# A minibinder for a Ferrimonas N-acetyltransferase domain

The target is an N-acetyltransferase domain-containing protein from Ferrimonas, and the sequence used may be just one domain of it.

Target sequence: MTTLSWQQGTIEQVVALSQRIPEFDQPYGAEVYRHRLASVPHLIQIGYSDGEAAGFKVGYALSDDTFYSWMGGVLPQGRGTGMAQHLLEAQESWAVQQGYSLLQVKSRNRYPAMLRLLLRNGYQITRCEDKGEGTLDHRIHFEKTLKN

The site spans a loop (Asp25 to Gly29), a helix (Glu31, Val32, His35, Arg36), strand residues (Trp70, Lys106, Arg108, Glu129, Arg139) and another loop (Lys131 to Glu133). Nothing here comes from a binding measurement: every structure and effect is predicted.

Starting binder: DEKTEKYIESILEKAKGFKTKEELKKHFKKQGLDEDDGLKELLEEYKKTKNPYEALKEFIYKNKKKLFQ

The predicted pose of the binder on its target:
Amino acid sequence: MTTLSWQQGTIEQVVALSQRIPEFDQPYGAEVYRHRLASVPHLIQIGYSDGEAAGFKVGYALSDDTFYSWMGGVLPQGRGTGMAQHLLEAQESWAVQQGYSLLQVKSRNRYPAMLRLLLRNGYQITRCEDKGEGTLDHRIHFEKTLKN
Amino acid sequence: DEKTEKYIESILEKAKGFKTKEELKKHFKKQGLDEDDGLKELLEEYKKTKNPYEALKEFIYKNKKKLFQ
Repeated sequence: MTTLSWQQGTIEQVVALSQRIPEFDQPYGAEVYRHRLASVPHLIQIGYSDGEAAGFKVGYALSDDTFYSWMGGVLPQGRGTGMAQHLLEAQESWAVQQGYSLLQVKSRNRYPAMLRLLLRNGYQITRCEDKGEGTLDHRIHFEKTLKN
Repeated sequence: DEKTEKYIESILEKAKGFKTKEELKKHFKKQGLDEDDGLKELLEEYKKTKNPYEALKEFIYKNKKKLFQ
């Protein structure tokens, strides 16, 4: 049985985890996170699988009523444990408690597991952007109305 | 503010040596600048200037508020 938990964490923890995720070709350094999160409400989540850090999720406010899930990832050893679902549920609960009414997420066609996760959790597709890099790179915009 | 300008200058300083579109694109994405249609807009600036440094500079200052809140 795998025990999942999460805690608020630091940019340094996110940077360290992101460097261990194979899908991140050019992981951001700490300065990108510092400047993106400065002066805005935000949430940094570190997910733990049996006490070991195995995932993260970072979001920030776009406005008083809209929260944006900006970055996230799960280490290979944390996959198949429900970590992405766990962090998603925690982020939604936190956003509701903070008073946000809308949660936005962006993904790409190349990440079908994330697309399925979002859809089964009630997110709706609002836009598909052609970035000029082929259909797998299309940016898929999702949002979910949060209930209080 | 001075902190934001200093950060922008650090991003731009590395671009002064770029010779190729690929170097520009790689750096641009690594700095977290590719929001919305950012890469497309950057490449339009590159077509106008023919210079990686000038393209990046123009992109950053046109989008400063959105990127650095």

This 69-residue binder has four helices, with a central loop joining helices 2 and 3. It has no reliable placement on the target, so its contacts are unknown. Each variant is compared with the working design, meaning the best so far. Changes always refer to the binder.

## The central loop and helices 1 and 2

Tyr7Lys + Gln31Glu + Glu35Tyr alters helix 1, helix 2 and the central loop. The predicted call: worse. The variant finds no dependable position, so there are no contacts to explain the loss.

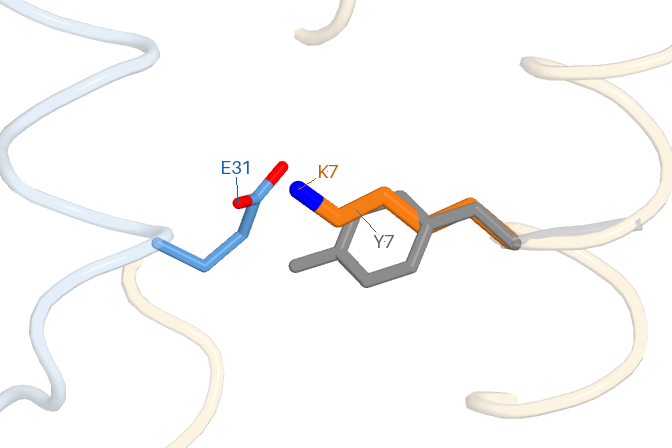
Tyr7Lys near target Glu31, with the old binder laid onto the new pose; in close-ups the old side chain is gray, the new one orange and target residues blue. Dashes in these pictures mark polar contacts in a single prediction; some don't hold up in repeat predictions, and the text doesn't count them.

Gln31Glu + Glu35Asp + Asp36Gln changes helix 2 and two loop acids. It is predicted to be about neutral for binding and is not kept. A pose does emerge: binder Asp35 forms a salt bridge with target Arg36 and a hydrogen bond to target Trp70, both natural partners for a carboxylate. Binder Glu31 grazes target Val32, and binder Gln36 brushes target Arg36, Tyr60 and Lys106.

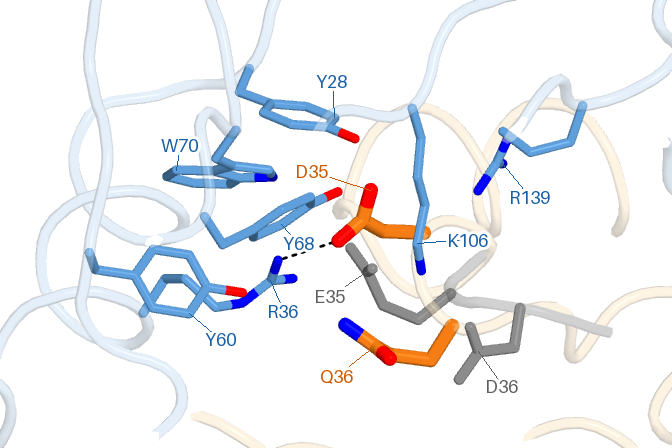
Glu35Asp + Asp36Gln among target residues including Tyr28, Arg36, Trp70 and Lys106.

Lys25Arg + Gly32Tyr + Glu35Arg swaps a base in helix 2, replaces a flexible loop glycine and reverses a loop charge. Our model suggests that this hinders recognition of the target. Placement stays uncertain, though an arginine would plausibly suit target Arg36 poorly.

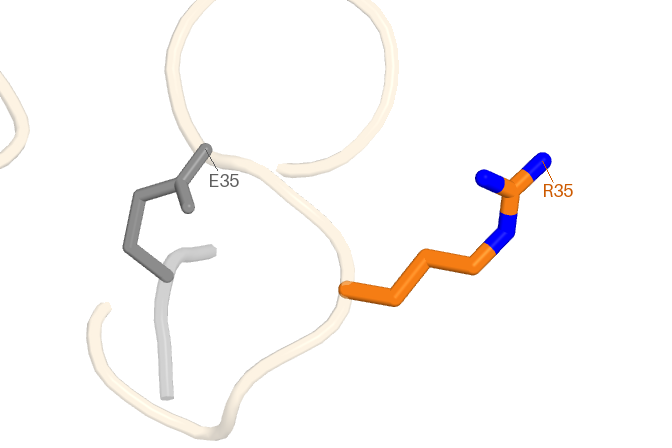
Glu35Arg, with the old binder laid onto the new pose and no target residue close enough to draw.

Lys25Glu + Lys26His + Asp36Ser removes two lysines from helix 2 and an acid from the loop. With these changes, the modelled complex appears less stable than with the working design. No reliable interface forms to show why.

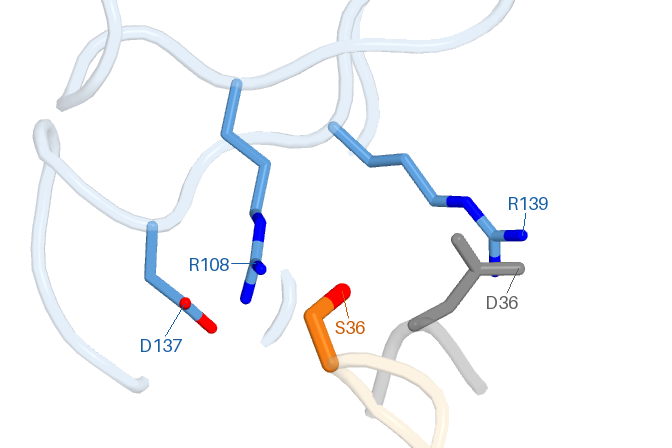
Asp36Ser near target Arg108, Asp137 and Arg139, with the old binder laid onto the new pose.

Lys3Arg + Asp34Ile + Glu35Gln keeps a positive charge in helix 1 and neutralizes two loop acids. In terms of predicted binding, it is a step backward. The pose is unresolved, but less negative charge may be a handicap at a site rich in lysine and arginine.

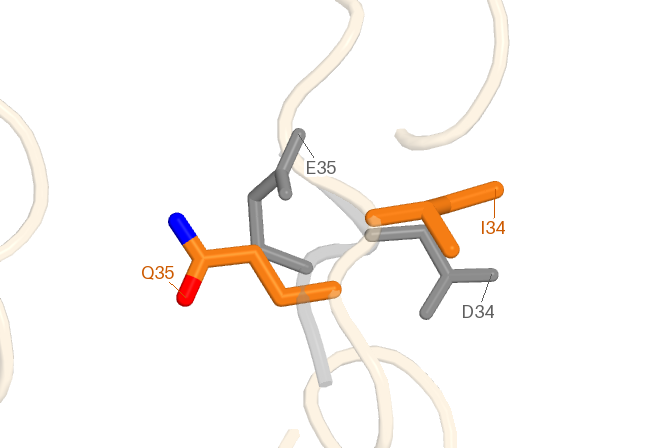
Asp34Ile + Glu35Gln, with the old binder laid onto the new pose and no target residue within drawing range.

Lys14Arg + Asp36Arg puts arginines in helix 1 and the loop. Computed binding strength seems lower than for the working design. The binder remains unplaced; the loop's charge reversal is a possible cause, but it is not tested alone.

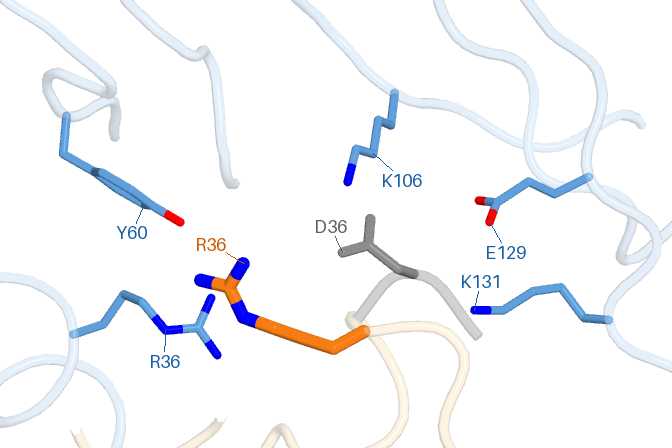
Asp36Arg with target Arg36, Tyr60, Lys106, Glu129 and Lys131.

## Position 29 and the central loop

Lys29Tyr + Gln69Leu makes a helix 2 position and the C-terminus more hydrophobic. The predicted call: worse. Neither new side chain has a trustworthy contact, which leaves the reason open.

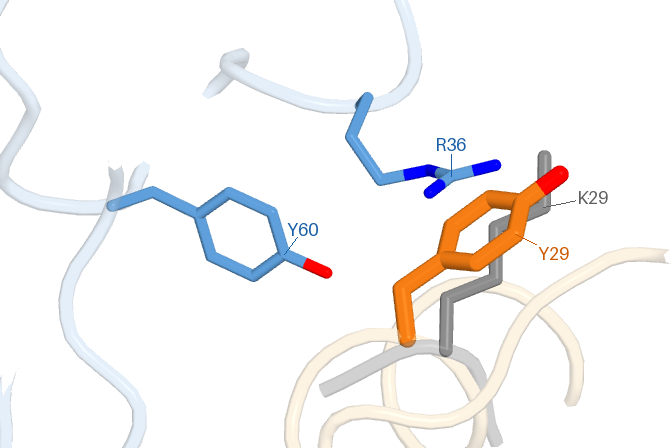
Lys29Tyr near target Arg36 and Tyr60, with the old binder laid onto the new pose.

Lys29Gln + Glu35Phe removes a charge from helix 2 and another from the loop. The pair is expected to be unfavorable for binding. Docking is again unsettled, although phenylalanine could not make the polar bonds seen earlier for an acid at binder position 35.

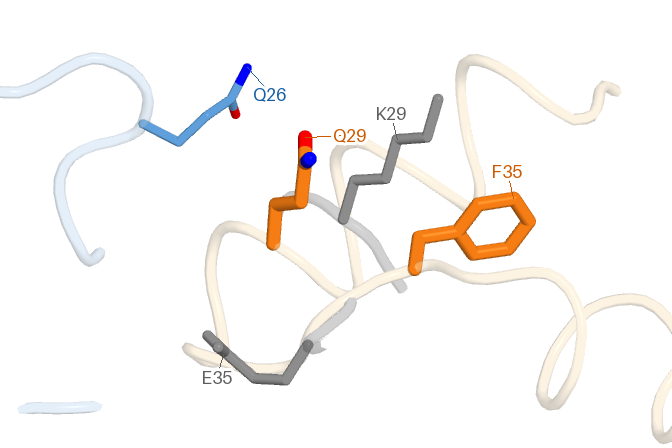
Lys29Gln + Glu35Phe near target Gln26, with the old binder laid onto the new pose.

Lys14Arg + Asp37Phe swaps a base in helix 1 and trades a loop acid for an aromatic ring. Our model suggests that this greatly enhances recognition of the target, and it becomes the working design. The binder now has a defined pose, with a backbone hydrogen bond between its Phe37 and target Lys131. Binder Arg14 has no lasting target contact. Such a bond needs no ring, so the gain may reflect a better loop shape or the removal of an acid near target Glu129. Neither change is isolated.

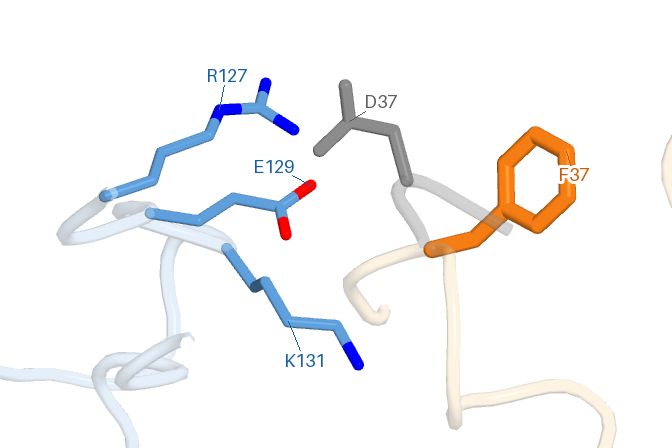
Asp37Phe with target Arg127, Glu129 and Lys131.

## Helix 3 and the surrounding contacts

Tyr7Lys + Gln31Leu + Leu39Phe touches three helices. Binder Tyr7 rests against target His35, while binder Gln31 and Leu39 lightly touch target Val32 and Glu133, respectively. With these changes, the predicted complex appears far less stable, and the defined pose disappears. Losing the tyrosine ring against the histidine may contribute, as may extra bulk at binder position 39.

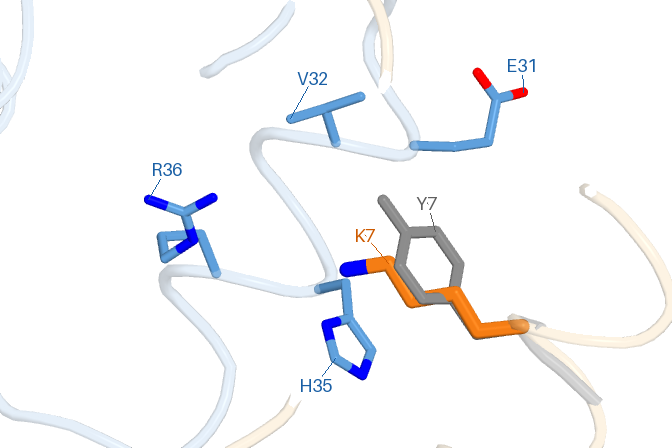
Tyr7Lys near target Glu31, Val32, His35 and Arg36, with the variant laid onto the earlier design's pose.

Asp36Arg + Leu42Val changes a loop aspartate that pairs with target Lys106 and a helix 3 leucine with no regular target contact. In terms of predicted binding, it is a large step backward, with no reliable placement left. Turning a salt bridge into a meeting of positive charges is the likely problem, though valine could also weaken the helix.

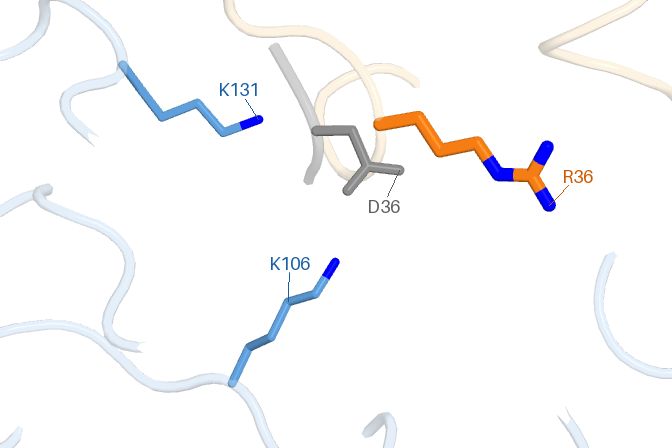
Asp36Arg with target Lys106 and Lys131.

Phe18Leu + Lys40Arg changes the loop after helix 1, where binder Phe18 has no consistent target contact, and helix 3, where binder Lys40 skims target Lys131. Predicted binding strength seems lower than for the working design. Binder Leu18 also stays clear, and binder Arg40 gains a backbone hydrogen bond with target Glu133. These contacts do not explain the decline; the smaller leucine might leave the binder's own fold less well filled.

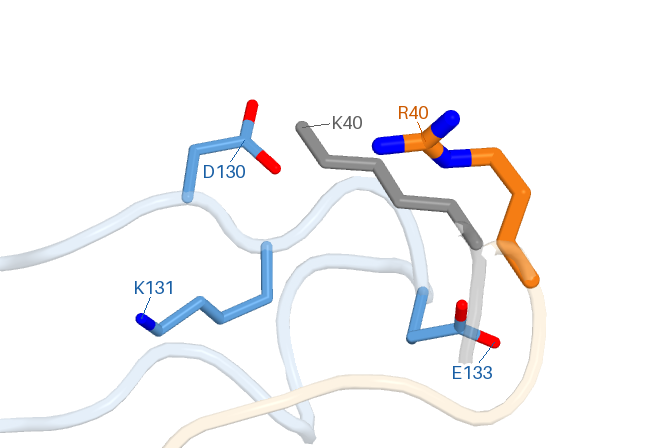
Lys40Arg with target Asp130, Lys131 and Glu133.

Leu39Lys + Lys40Trp + Phe68Asp replaces residues in helices 3 and 4 that lightly contact target Glu133, Lys131 and His35, in that order. The predicted call: much worse. The binder loses its settled position. Since the old contacts are slight, putting charges in place of two hydrophobic side chains may be disturbing the binder's own packing.

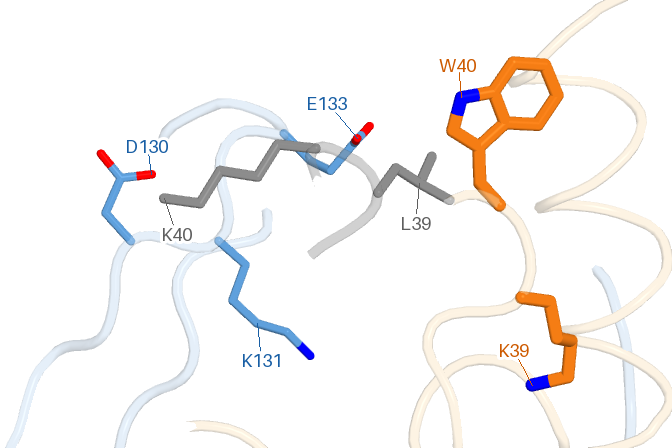
Leu39Lys + Lys40Trp near target Asp130, Lys131 and Glu133, with the variant laid onto the earlier design's pose.

Leu39His + Phe68His puts histidines where the binder grazes target Glu133 and His35. It is predicted to be strongly unfavorable for binding, and the placement becomes unreliable. This again suggests that one or both positions need their native hydrophobic side chain.

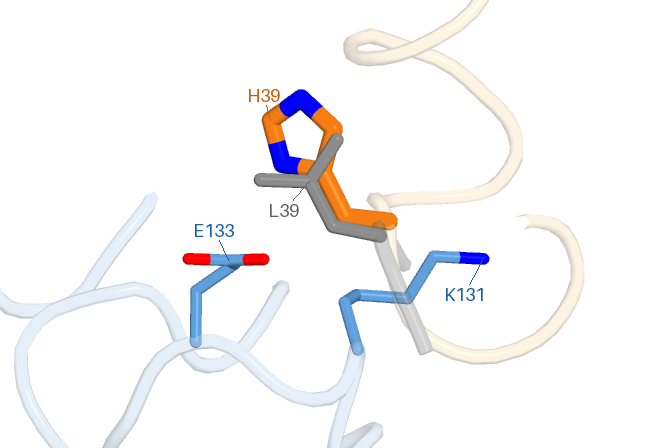
Leu39His with target Lys131 and Glu133.

## Contacts with the two target loops

Lys29Ala + Lys30Arg changes helix 2, where binder Lys29 lies against target Gln26 and binder Lys30 brushes target Gln26, Pro27, Tyr28 and Val32. Our model suggests that this severely hinders recognition of the target. Yet binder Ala29 still meets target Gln26, and binder Arg30 keeps the light contacts and adds target Gly29. The contacts hardly account for the drop, though losing a positive charge near target Asp25 could matter.

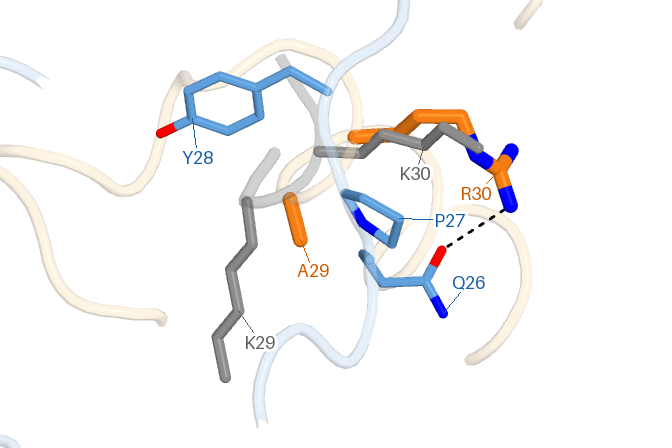
Lys29Ala + Lys30Arg with target Gln26, Pro27 and Tyr28.

Phe37Asp + Gly38Asp alters two loop residues beside target Lys131: the first has a backbone hydrogen bond with it, and the second just touches it. With these changes, the modelled complex appears much less stable. Binder Asp37 loses that bond and forms a salt bridge with target Arg127, but it also sits near the like charge of target Glu129. Binder Asp38 has no persistent contact. Repulsion and the loss of glycine's flexibility may both displace the loop.

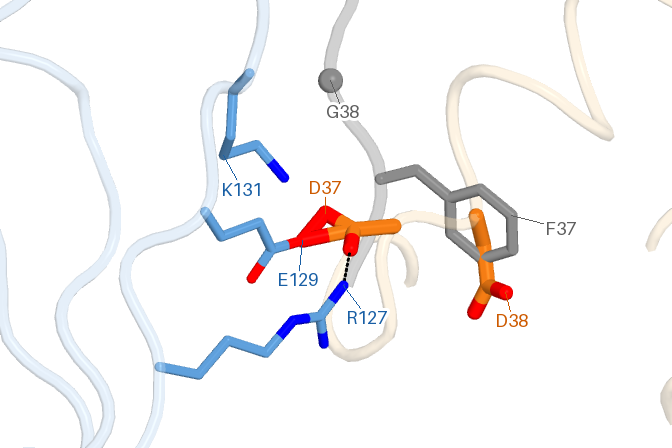
Phe37Asp + Gly38Asp with target Arg127, Glu129 and Lys131.

Lys29His + Leu39Lys replaces the binder lysine that leans on target Gln26 and the leucine that skims target Glu133. In terms of predicted binding, it is a major step backward. Binder His29 keeps the glutamine contact, while binder Lys39 holds no contact despite the nearby acid. The loss could come from reduced charge at position 29, reduced hydrophobic packing at 39, or both.

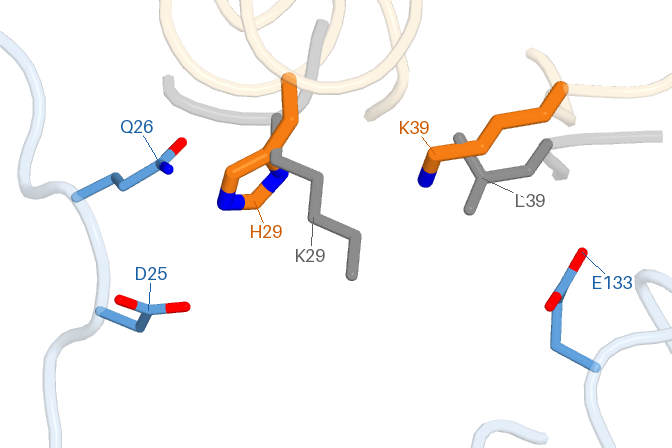
Lys29His + Leu39Lys with target Asp25, Gln26 and Glu133.

Phe18Leu + His27Phe + Lys40Arg changes two residues with no steady hold on the target, including His27 in helix 2, and the lysine that grazes target Lys131. Predicted binding strength seems higher than for the working design, and all three changes are kept. Binder Arg40 again has a backbone hydrogen bond with target Glu133, and binder Arg14 now settles against target Glu31. Binder Leu18 and Phe27 stay off the interface. Only His27Phe separates this variant from the earlier Phe18Leu + Lys40Arg, so it makes the difference in this background, perhaps by improving packing within the binder.

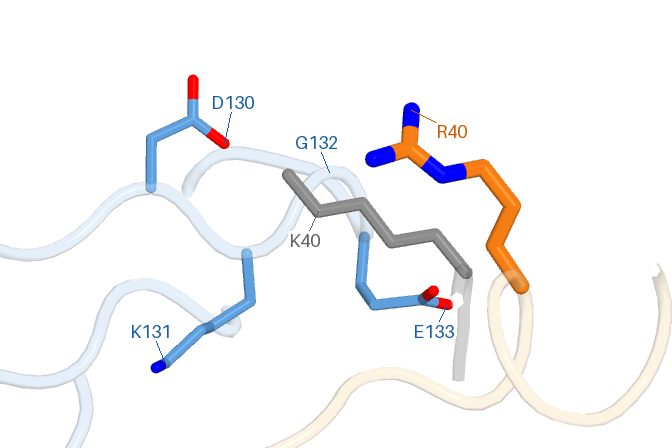
Lys40Arg with target Asp130, Lys131, Gly132 and Glu133.

## The whole interface

The best design overall carries Lys14Arg + Phe18Leu + His27Phe + Asp37Phe + Lys40Arg. It is predicted to bind far better than the starting binder, and its interface is modelled with confidence.

Final binder: DEKTEKYIESILERAKGLKTKEELKKFFKKQGLDEDFGLRELLEEYKKTKNPYEALKEFIYKNKKKLFQ

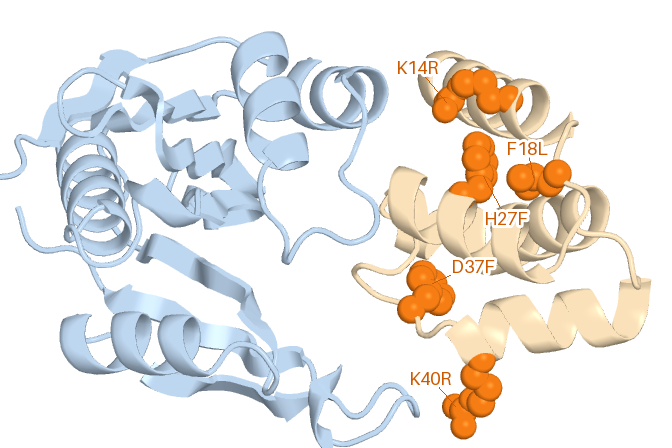
The final complex, with the target pale blue, the binder pale orange and side chains that differ from the start as orange spheres.

The predictions favor an acidic binder loop against the target's basic residues. Binder Glu35 pairs with target Arg36 and hydrogen-bonds to target Tyr28 and Trp70, while binder Asp36 pairs with target Lys106. Backbone hydrogen bonds link binder Asp34 to target Arg108, binder Glu35 to target Arg108 and Arg139, binder Asp36 to target Lys131, and binder Leu39 and Arg40 to target Glu133. The loop's shape therefore probably matters alongside its charge.

Around that loop, the predictions favor positive side chains, with binder Arg14 pairing with target Glu31 and binder Lys29 with target Asp25. Binder Lys26 and Lys29 rest on target Gln26, and binder Lys30 hydrogen-bonds to the backbone of target Pro27. An aromatic ring at binder position 7 covers target His35. Hydrophobic binder residues Phe27, Phe37, Leu39 and Phe68 are also favored, possibly for structural reasons.

The models argue against positive charge at binder positions 35 and 36, acids at 37 and 38, and replacing binder Lys29 or Leu39, though each was tested only alongside other changes. Like charges still lie close together in the modelled complex: binder Asp36 near target Glu129, and binder Lys66 near target Lys131.